Interviewer: The target is a Peptidase S1 domain-containing protein from Pseudomonas.

Its sequence is: MKKVLSFLVVGLLAANGAHASSHVGQCVFPKTKTLPNGNLSFVRAIDISDQPSPEAAIKPLVSMETYQISAEENGFIRLVTVPDYSLTDPQATAGKIVGWGKFRDFDVQAPRNCN

The starting binder, a nanobody numbered sequentially along its chain, is: QVQLQESGGGLVQPGGSLRLSCAASGFTVNKYFMSWVRQAPGEGREWVSYIMAGSGLTYYARSVKGRFTIARDNVKNTLYLLMDSLKSDDTAVYYCARRTPGSSDVVMKLHWGQGTQVTVSS

This is the structural model for those sequences.
Amino acid sequence: MKKVLSFLVVGLLAANGAHASSHVGQCVFPKTKTLPNGNLSFVRAIDISDQPSPEAAIKPLVSMETYQISAEENGFIRLVTVPDYSLTDPQATAGKIVGWGKFRDFDVQAPRNCN
Amino acid sequence: QVQLQESGGGLVQPGGSLRLSCAASGFTVNKYFMSWVRQAPGEGREWVSYIMAGSGLTYYARSVKGRFTIARDNVKNTLYLLMDSLKSDDTAVYYCARRTPGSSDVVMKLHWGQGTQVTVSS
């Protein structure tokens, strides 16, 4: 019985593992609010961690930019920089791993490729 | 010199539609984060919508999602806000804004247009 449940759990995890990338590849932008002067700020401070856990926070996010999700685990998303089309070479700053952030601190942008 | 000139505001009945335009000069709209921000009488400024440089990914405030559409025309170098199903709460001065280049700080500074008045009233 335990082996059958473990097999079914492994089967479900494999199917869900294939689906565990439900947000991977999508673009996100930090949740923002409008200040009284009209400028935009984060709704709340966003911690970046080197593991998908709150105890692993290493630095604050200090850049209000679009990021791509490269991995997702336990409500955390691993952020990667995307091409910056305001630059002469949009690829110059793309593809750099930023770290893990809480998914709840980000908005998924309209359904489009990040590239 | 960077300039943003809004137009297309006016008086409209509840449930009506308007298209706001923001003619840009001194830069190319598709290379910048562009946004619409509004200010109702006696209120602070409220962010309405944005469109990302290049990719054209968009986002809308919850209060306008499904009713407003941000768009750009790269040939005319113009940003648009298409407003449908207007309500009295949409009455405000609407500003076009462009991201100021620079800082990786947690605050995005904006370069502003002069604004165009939208009044939704029966």

Designer: Every structure and binding effect here is computed rather than measured.

Interviewer: The first candidate carries the binder mutations V107→Q and M108→A. What is the predicted consequence for binding?

Designer: Decline. In the binder's CDR3 loop, V107 rests against target L35, while M108 lies against target L40 and M64 and pairs its backbone with that of L40. The candidate has no reliable pose. A polar glutamine and a short alanine probably suit this greasy patch poorly, though their effects can't be separated. The starting design remains the parent sequence, the best so far and the one that takes the next mutations.

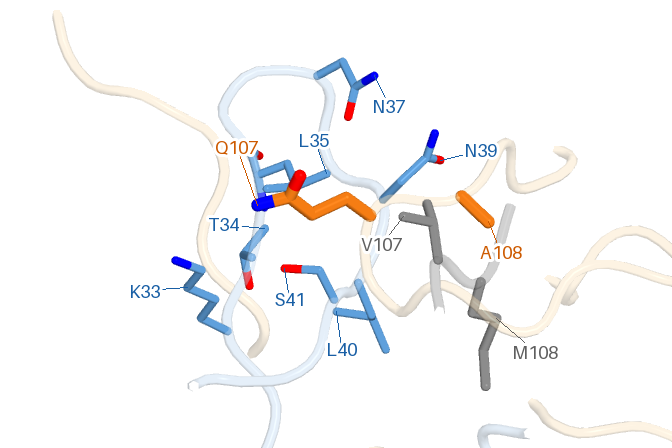
V107→Q and M108→A are laid onto the parent's pose near target L35, N39 and L40, with old side chains gray, new ones orange and target residues blue. Each close-up shows one of several predicted models, with close polar atoms joined by dashes; only those that persist from model to model count as bonds in the text.

Interviewer: Do Y59→M and R99→L raise, lower or preserve predicted binding?

Designer: They lower it. Binder Y59 in CDR2 hydrogen-bonds to target D107, and binder R99 in CDR3 bonds to the backbone of target M64 and forms a salt bridge with target E65. The candidate's placement is uncertain, but neither hydrophobic replacement has the chemistry to keep those polar links.

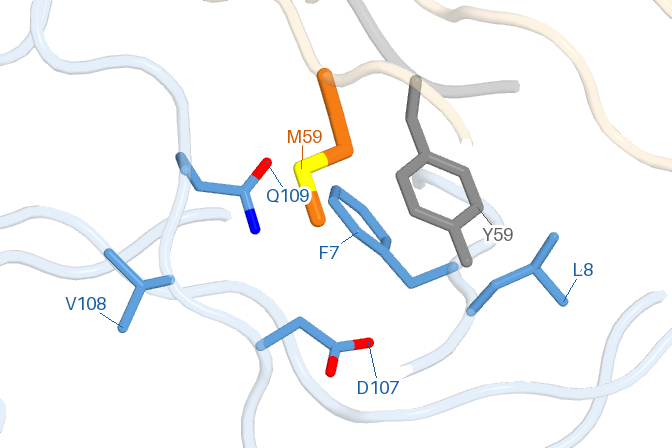
Y59→M is shown with target D107, V108 and Q109.

Interviewer: I'm curious whether F33→L with D105→F holds the target more firmly than the parent sequence does.

Designer: No, less firmly, by prediction. Binder F33 in CDR1 sits against target F29 and L40, whereas binder D105 only grazes target V62 and M64. No dependable pose emerges. Losing an aromatic ring from a hydrophobic contact is a plausible cause, although the added bulk at 105 could also matter.

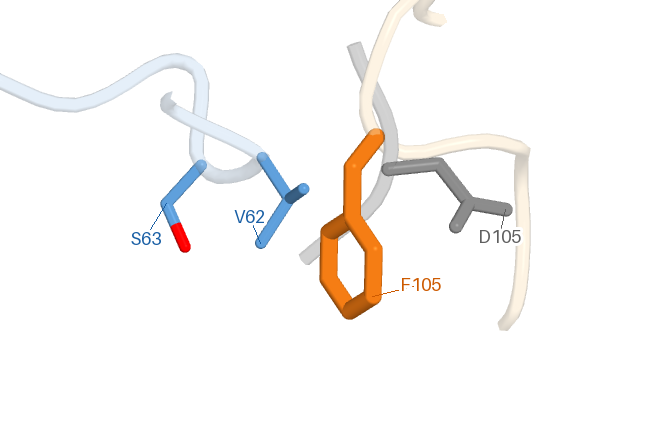
D105→F is shown beside target V62 and S63.

Interviewer: What is the expected outcome of M52→S, A53→Y and T58→M?

Designer: Likely impaired relative to the parent sequence. In CDR2, M52 brushes target T66 and Q109, A53 meets target Y85, and T58 pairs backbone to backbone with target A110. Tyrosine may be too large for the space alanine occupies, but without a trustworthy pose that is only an inference.

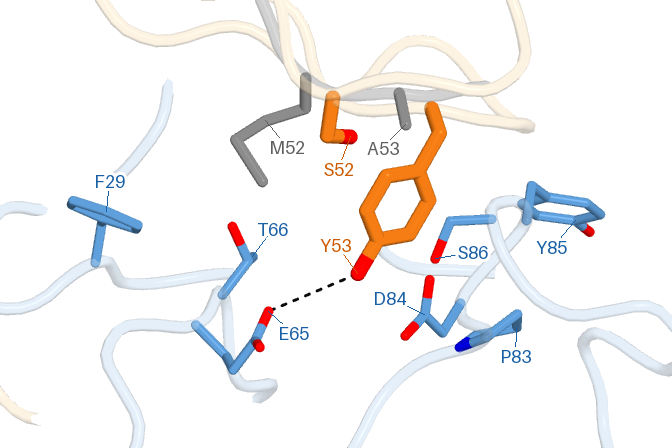
A53→Y and M52→S are shown with target F29, T66, Y85 and S86.

Interviewer: Is the candidate with S55→E and T58→V an improvement?

Designer: No, it's a predicted step backward. Binder S55 only skims target Y85, and binder T58 bonds to target A110 through its backbone, which valine could also do. The candidate can't be placed with confidence, and the old contacts don't explain the loss.

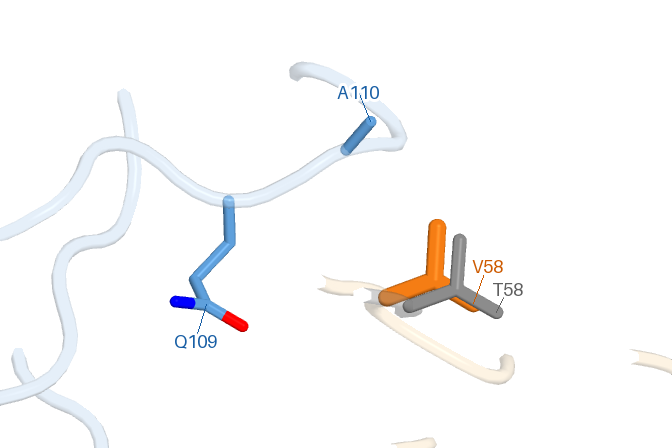
T58→V is shown next to target Q109 and A110.

Interviewer: Give me a verdict on the modelled effect of L110→Y.

Designer: Decline. The backbone of binder L110 hydrogen-bonds to target N39. Tyrosine has the same backbone atoms, so perhaps its larger ring fits poorly at this end of CDR3, though there is no reliable pose to confirm it.

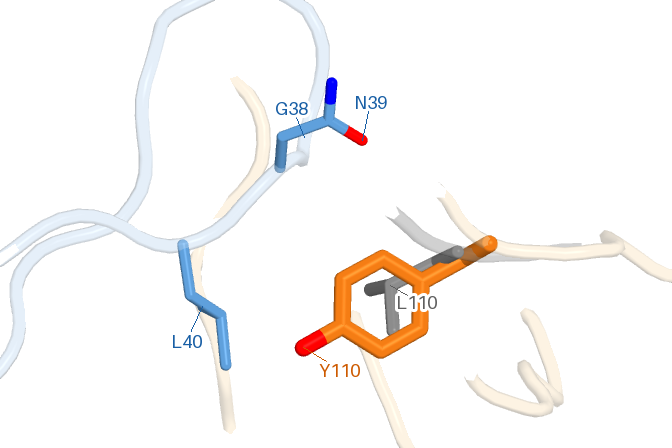
L110→Y is laid onto the parent's pose beside target G38, N39 and L40.

Interviewer: Does G102→R raise, lower or preserve computed binding?

Designer: It lowers it. Binder G102 has no lasting contact with the target, and the candidate's position is unresolved, so contacts give no explanation. Replacing a flexible glycine may change the shapes CDR3 can adopt.

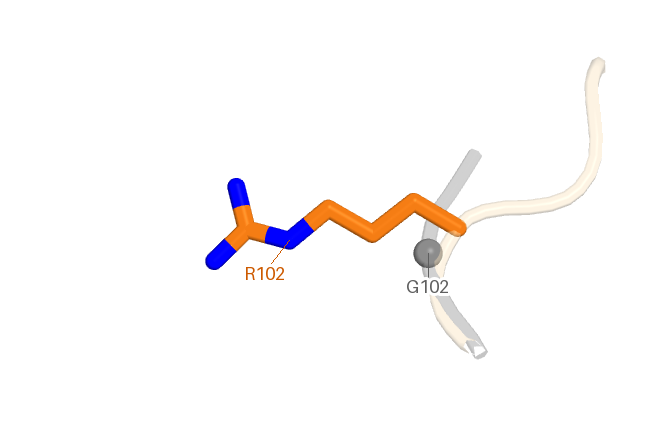
G102→R is shown with no target residue near enough to draw.

Interviewer: Would G56→S leave the target bound more firmly?

Designer: Yes, more firmly in the prediction. Binder G56 makes no stable contact, while serine hydrogen-bonds to the backbone of target N115, plausibly anchoring CDR2. Nearby, binder M52 settles against target F29 and binder A53 against target S86. Binder W47 loses its backbone bond to target T34, and binder V107 its contact with target L35, but the balance is favorable. S56 joins the parent sequence.

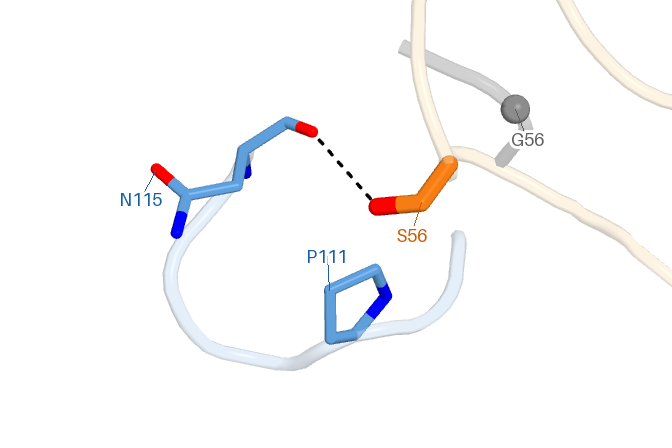
G56→S is shown with target P111 and N115.

Interviewer: What outcome is expected from P101→S together with G102→R?

Designer: Likely improved relative to the parent sequence. Binder position 101 has no steady contact as proline or serine, but R102 now reaches target L87, which glycine does not. Since G102→R alone sets the starting design back, context seems to matter. Removing the rigid proline may let the loop position the arginine, or S56 may help. Both mutations are carried forward.

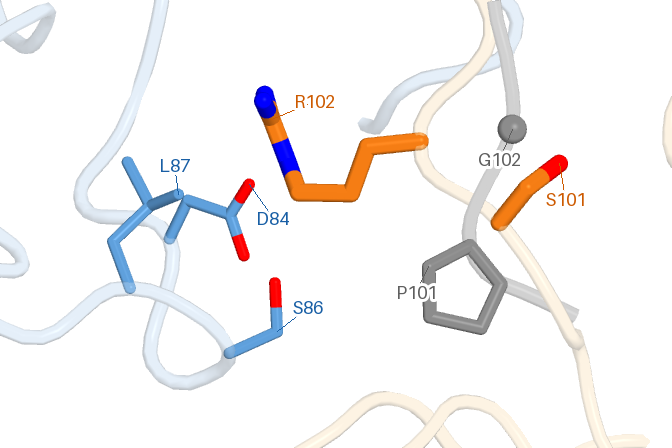
P101→S and G102→R are shown in an overlay near target D84, S86 and L87.

Interviewer: Is the candidate with T58→I, Y59→N and D105→M an improvement?

Designer: Yes, a predicted improvement. Binder I58 keeps the backbone pairing with target A110. Where binder Y59 leans on target D107, N59 hydrogen-bonds to the backbone of target V108 and both bonds to and rests against target Q109. Binder M105 pairs its backbone with target V62, which the aspartate hardly reaches.

Elsewhere, binder F33 gains contact with target L40, and binder W47 trades target F29 for T32 and K33. Binder R45 leaves target T34, and binder Y50 loses its bond to target Q109. A compact amide seems suited to the target's exposed backbone, and methionine to the nonpolar V62, but no single mutation can take the credit. All three enter the parent sequence.

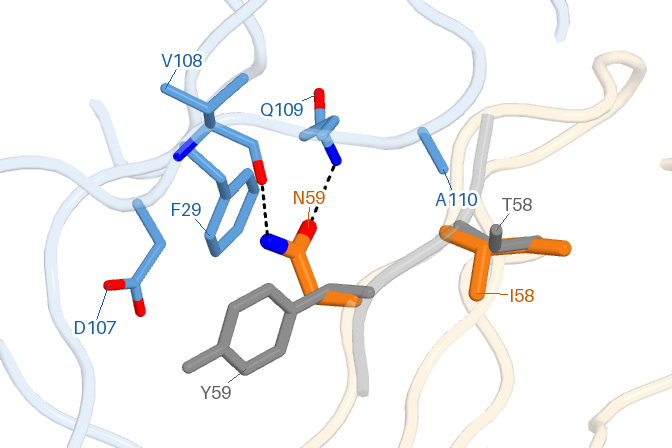
Y59→N and T58→I are shown with target D107, V108, Q109 and A110.

Interviewer: What is predicted for F33→P, N59→S and L110→I?

Designer: Decline, and a steep one. In the parent, binder F33 covers target F29 and L40, binder N59 bonds to target V108 and Q109, and binder L110 engages target N39 and L40. No credible pose remains. Proline removes the ring and constrains the backbone, serine may be too short to replace asparagine, and isoleucine branches closer to the backbone than leucine. Any of these could contribute.

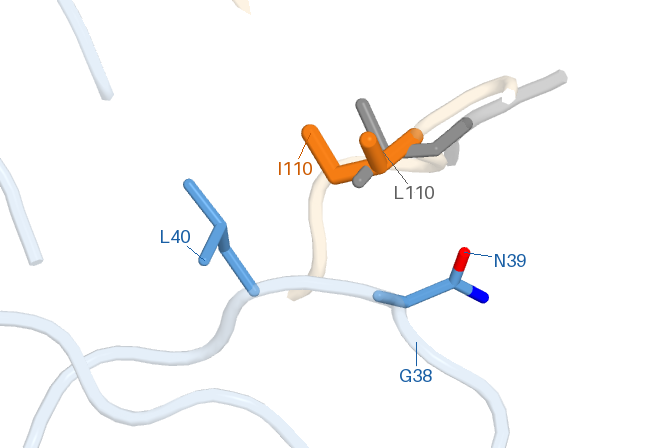
L110→I is shown beside target G38, N39 and L40.

Interviewer: Do K31→N, R99→Y and K109→Q raise, lower or preserve modelled binding?

Designer: They lower it sharply. Binder K31 bonds to the backbone of target Y85, binder R99 ties into target M64 and E65, and binder K109 lies along target N39. The new pose is uncertain. Each mutation removes a long, positive side chain, and tyrosine cannot form the salt bridge with target E65, which may be part of the cost.

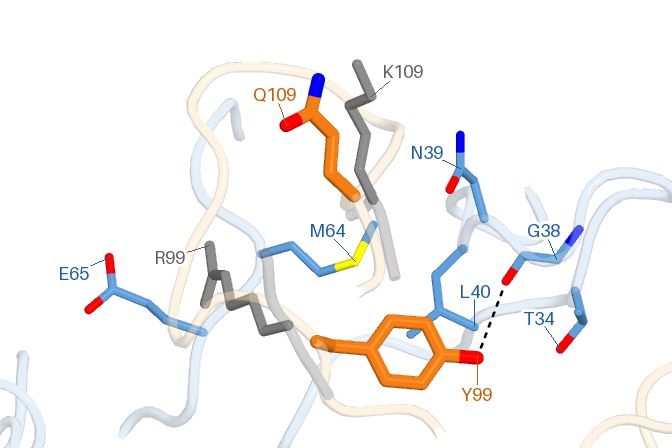
R99→Y and K109→Q are shown with target N39, M64 and E65.

Interviewer: I wonder whether Y50→T grips the target more firmly than the parent sequence.

Designer: No, it is predicted to grip far less firmly. Binder Y50 presses against target F29, while threonine makes no consistent contact. Binder W47 also loses its hold on target T32, K33 and T34, although the backbone of binder R45 picks up a bond to T34. As this is a lone mutation, it suggests that the large ring both covers target F29 and helps seat the neighboring framework.

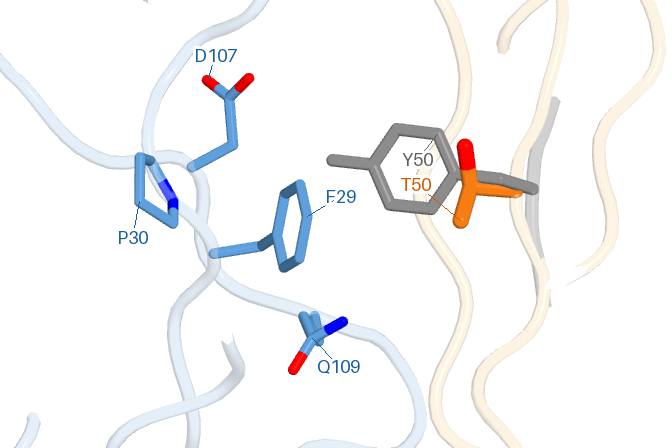
Y50→T is shown with target F29, P30, D107 and Q109.

Interviewer: Report the expected outcome of Y50→L, N59→L and K109→L.

Designer: Likely much impaired relative to the parent sequence. Binder L50 still meets target F29. Binder L59 touches target F29, D107 and Q109 but lacks asparagine's hydrogen bonds, and binder L109 scarcely reaches target N39. Binder M52 gains target Q109, while binder A53 and R102 lose target S86 and L87, respectively. Hydrophobic contact apparently doesn't make up for the lost bonds, though the mutations aren't separated.

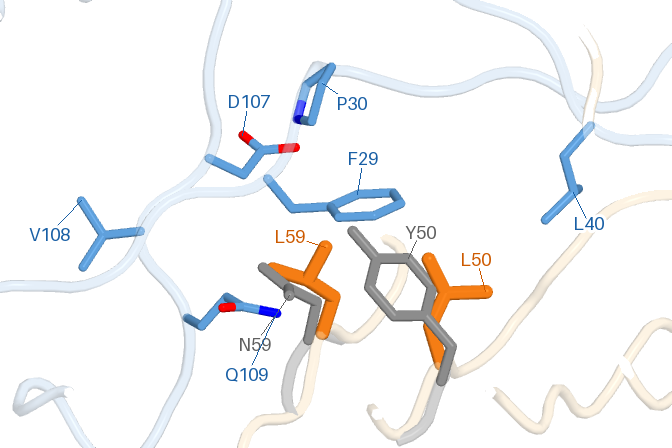
N59→L and Y50→L are shown with target F29, D107, V108 and Q109.

Interviewer: Is the candidate with G54→F, N59→V and M108→W an improvement?

Designer: No, it's a large step backward in predicted binding. Binder G54 only brushes target Y85, binder N59 bonds to target V108 and Q109, and binder M108 fits against target L40 and M64. The candidate has no convincing pose. Valine cannot make side-chain hydrogen bonds, and the bulky rings may crowd places that suit glycine and a flexible methionine.

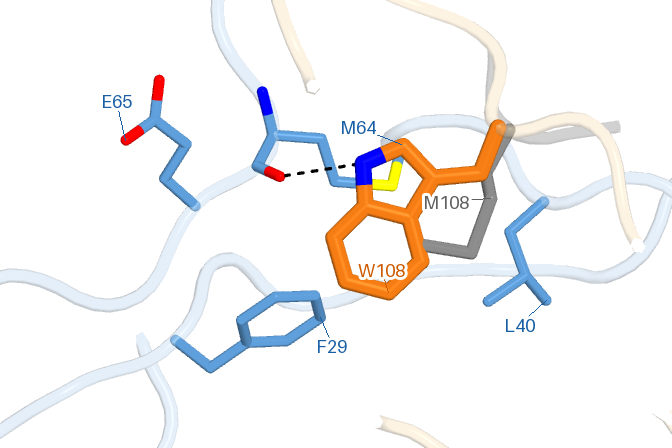
M108→W is shown among target F29, L40, M64 and E65.

Interviewer: Sum up the computed effect of M52→D, N59→D and R99→K.

Designer: Severe decline. Binder M52 lies on target F29, where a charge would probably be unwelcome. Aspartate at 59 resembles asparagine but lacks its hydrogen-bond donor for the target's V108 and Q109 region. Lysine at 99 keeps the charge, yet may not span target M64 and E65 as arginine does. With the pose unresolved, these remain inferences.

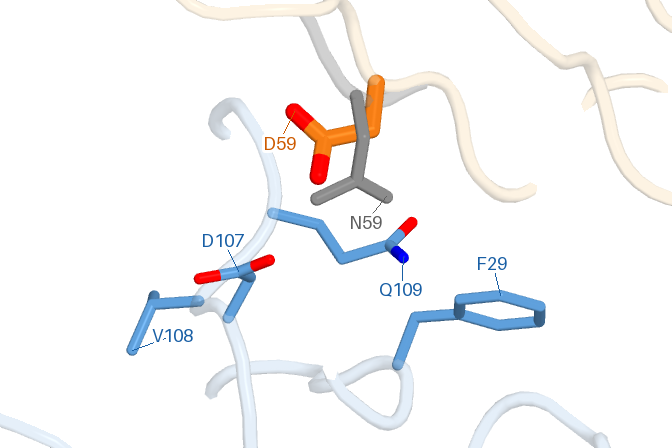
N59→D is shown with target F29, D107, V108 and Q109.

Interviewer: Do N59→Y and M105→D raise, lower or preserve predicted binding?

Designer: They lower it greatly. Both restore starting residues. Binder Y59 returns to target D107 without the bonds to target V108 and Q109, and binder D105 loses the backbone pairing with target V62. Binder R102 swaps its salt bridge with target E65 for a bond to target S86, and binder W47 lets go of target K33 and T34 as binder R45 meets T34. Keeping I58 is evidently not enough.

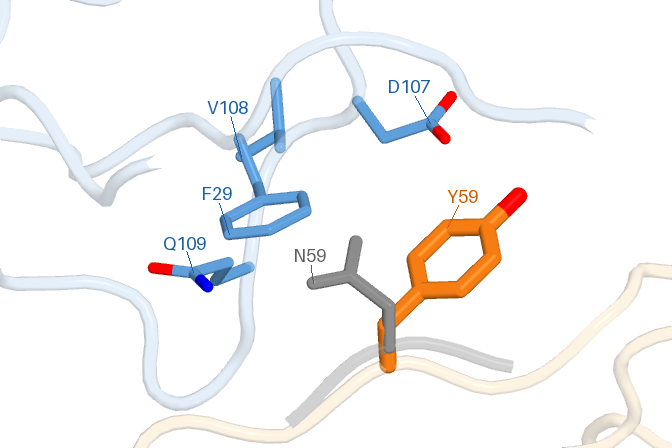
N59→Y is shown near target F29, D107, V108 and Q109.

Interviewer: And does N59→Y with S104→T hold the target more firmly than the parent sequence?

Designer: No, far less firmly, as modelled. Binder position 104 only grazes target V62 and S63 with either side chain, while Y59 again gives up asparagine's bonds to rest on target D107. Binder R45 gains target T34, but binder F33 loses target L40, and binder W47 loses target T32 and K33. Position 59 is the likelier cause, though it isn't isolated.

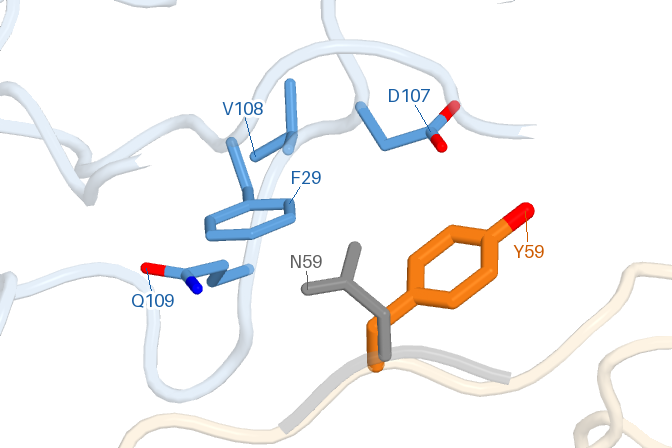
N59→Y in this candidate is shown with target F29, D107, V108 and Q109.

Interviewer: Which design is best overall?

Designer: The one carrying G56→S, T58→I, Y59→N, P101→S, G102→R and D105→M. It is predicted to bind far better than the start, with a confidently modelled interface.

Its sequence is: QVQLQESGGGLVQPGGSLRLSCAASGFTVNKYFMSWVRQAPGEGREWVSYIMAGSSLINYARSVKGRFTIARDNVKNTLYLLMDSLKSDDTAVYYCARRTSRSSMVVMKLHWGQGTQVTVSS

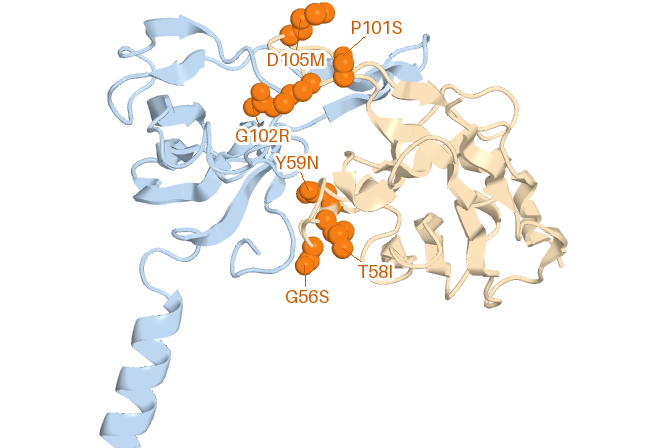
The whole final complex is shown with the target pale blue, the binder pale orange and the side chains that differ from the start as orange spheres.

Interviewer: So what does this target want from a binder?

Designer: The predictions favor hydrophobic cover for target F29 and L40, supplied by the binder's aromatic F33, W47 and Y50 together with M52, M108 and L110. Binder V106 extends that cover to target F42 and V62, and binder V107 to target L35. Around it, the backbones of binder positions 58, 105 and 108 pair with target A110, V62 and L40, respectively.

They also favor small polar side chains in CDR2, with serine at 56 and asparagine at 59, the latter facing target V108 and Q109. The acidic patch suits long, positive side chains: in the final design, binder R99 forms a salt bridge with target E65, and binder R102 with target E65 and D84. R102 is favored only in the company of S56 and S101.

The clearest things to avoid in the binder are shrinking Y50 to threonine and enlarging L110 to tyrosine, since each lowers predicted binding alone. Combined mutations also argue, less directly, against replacing F33, N59 or R99, and against making M108 much smaller or much bulkier.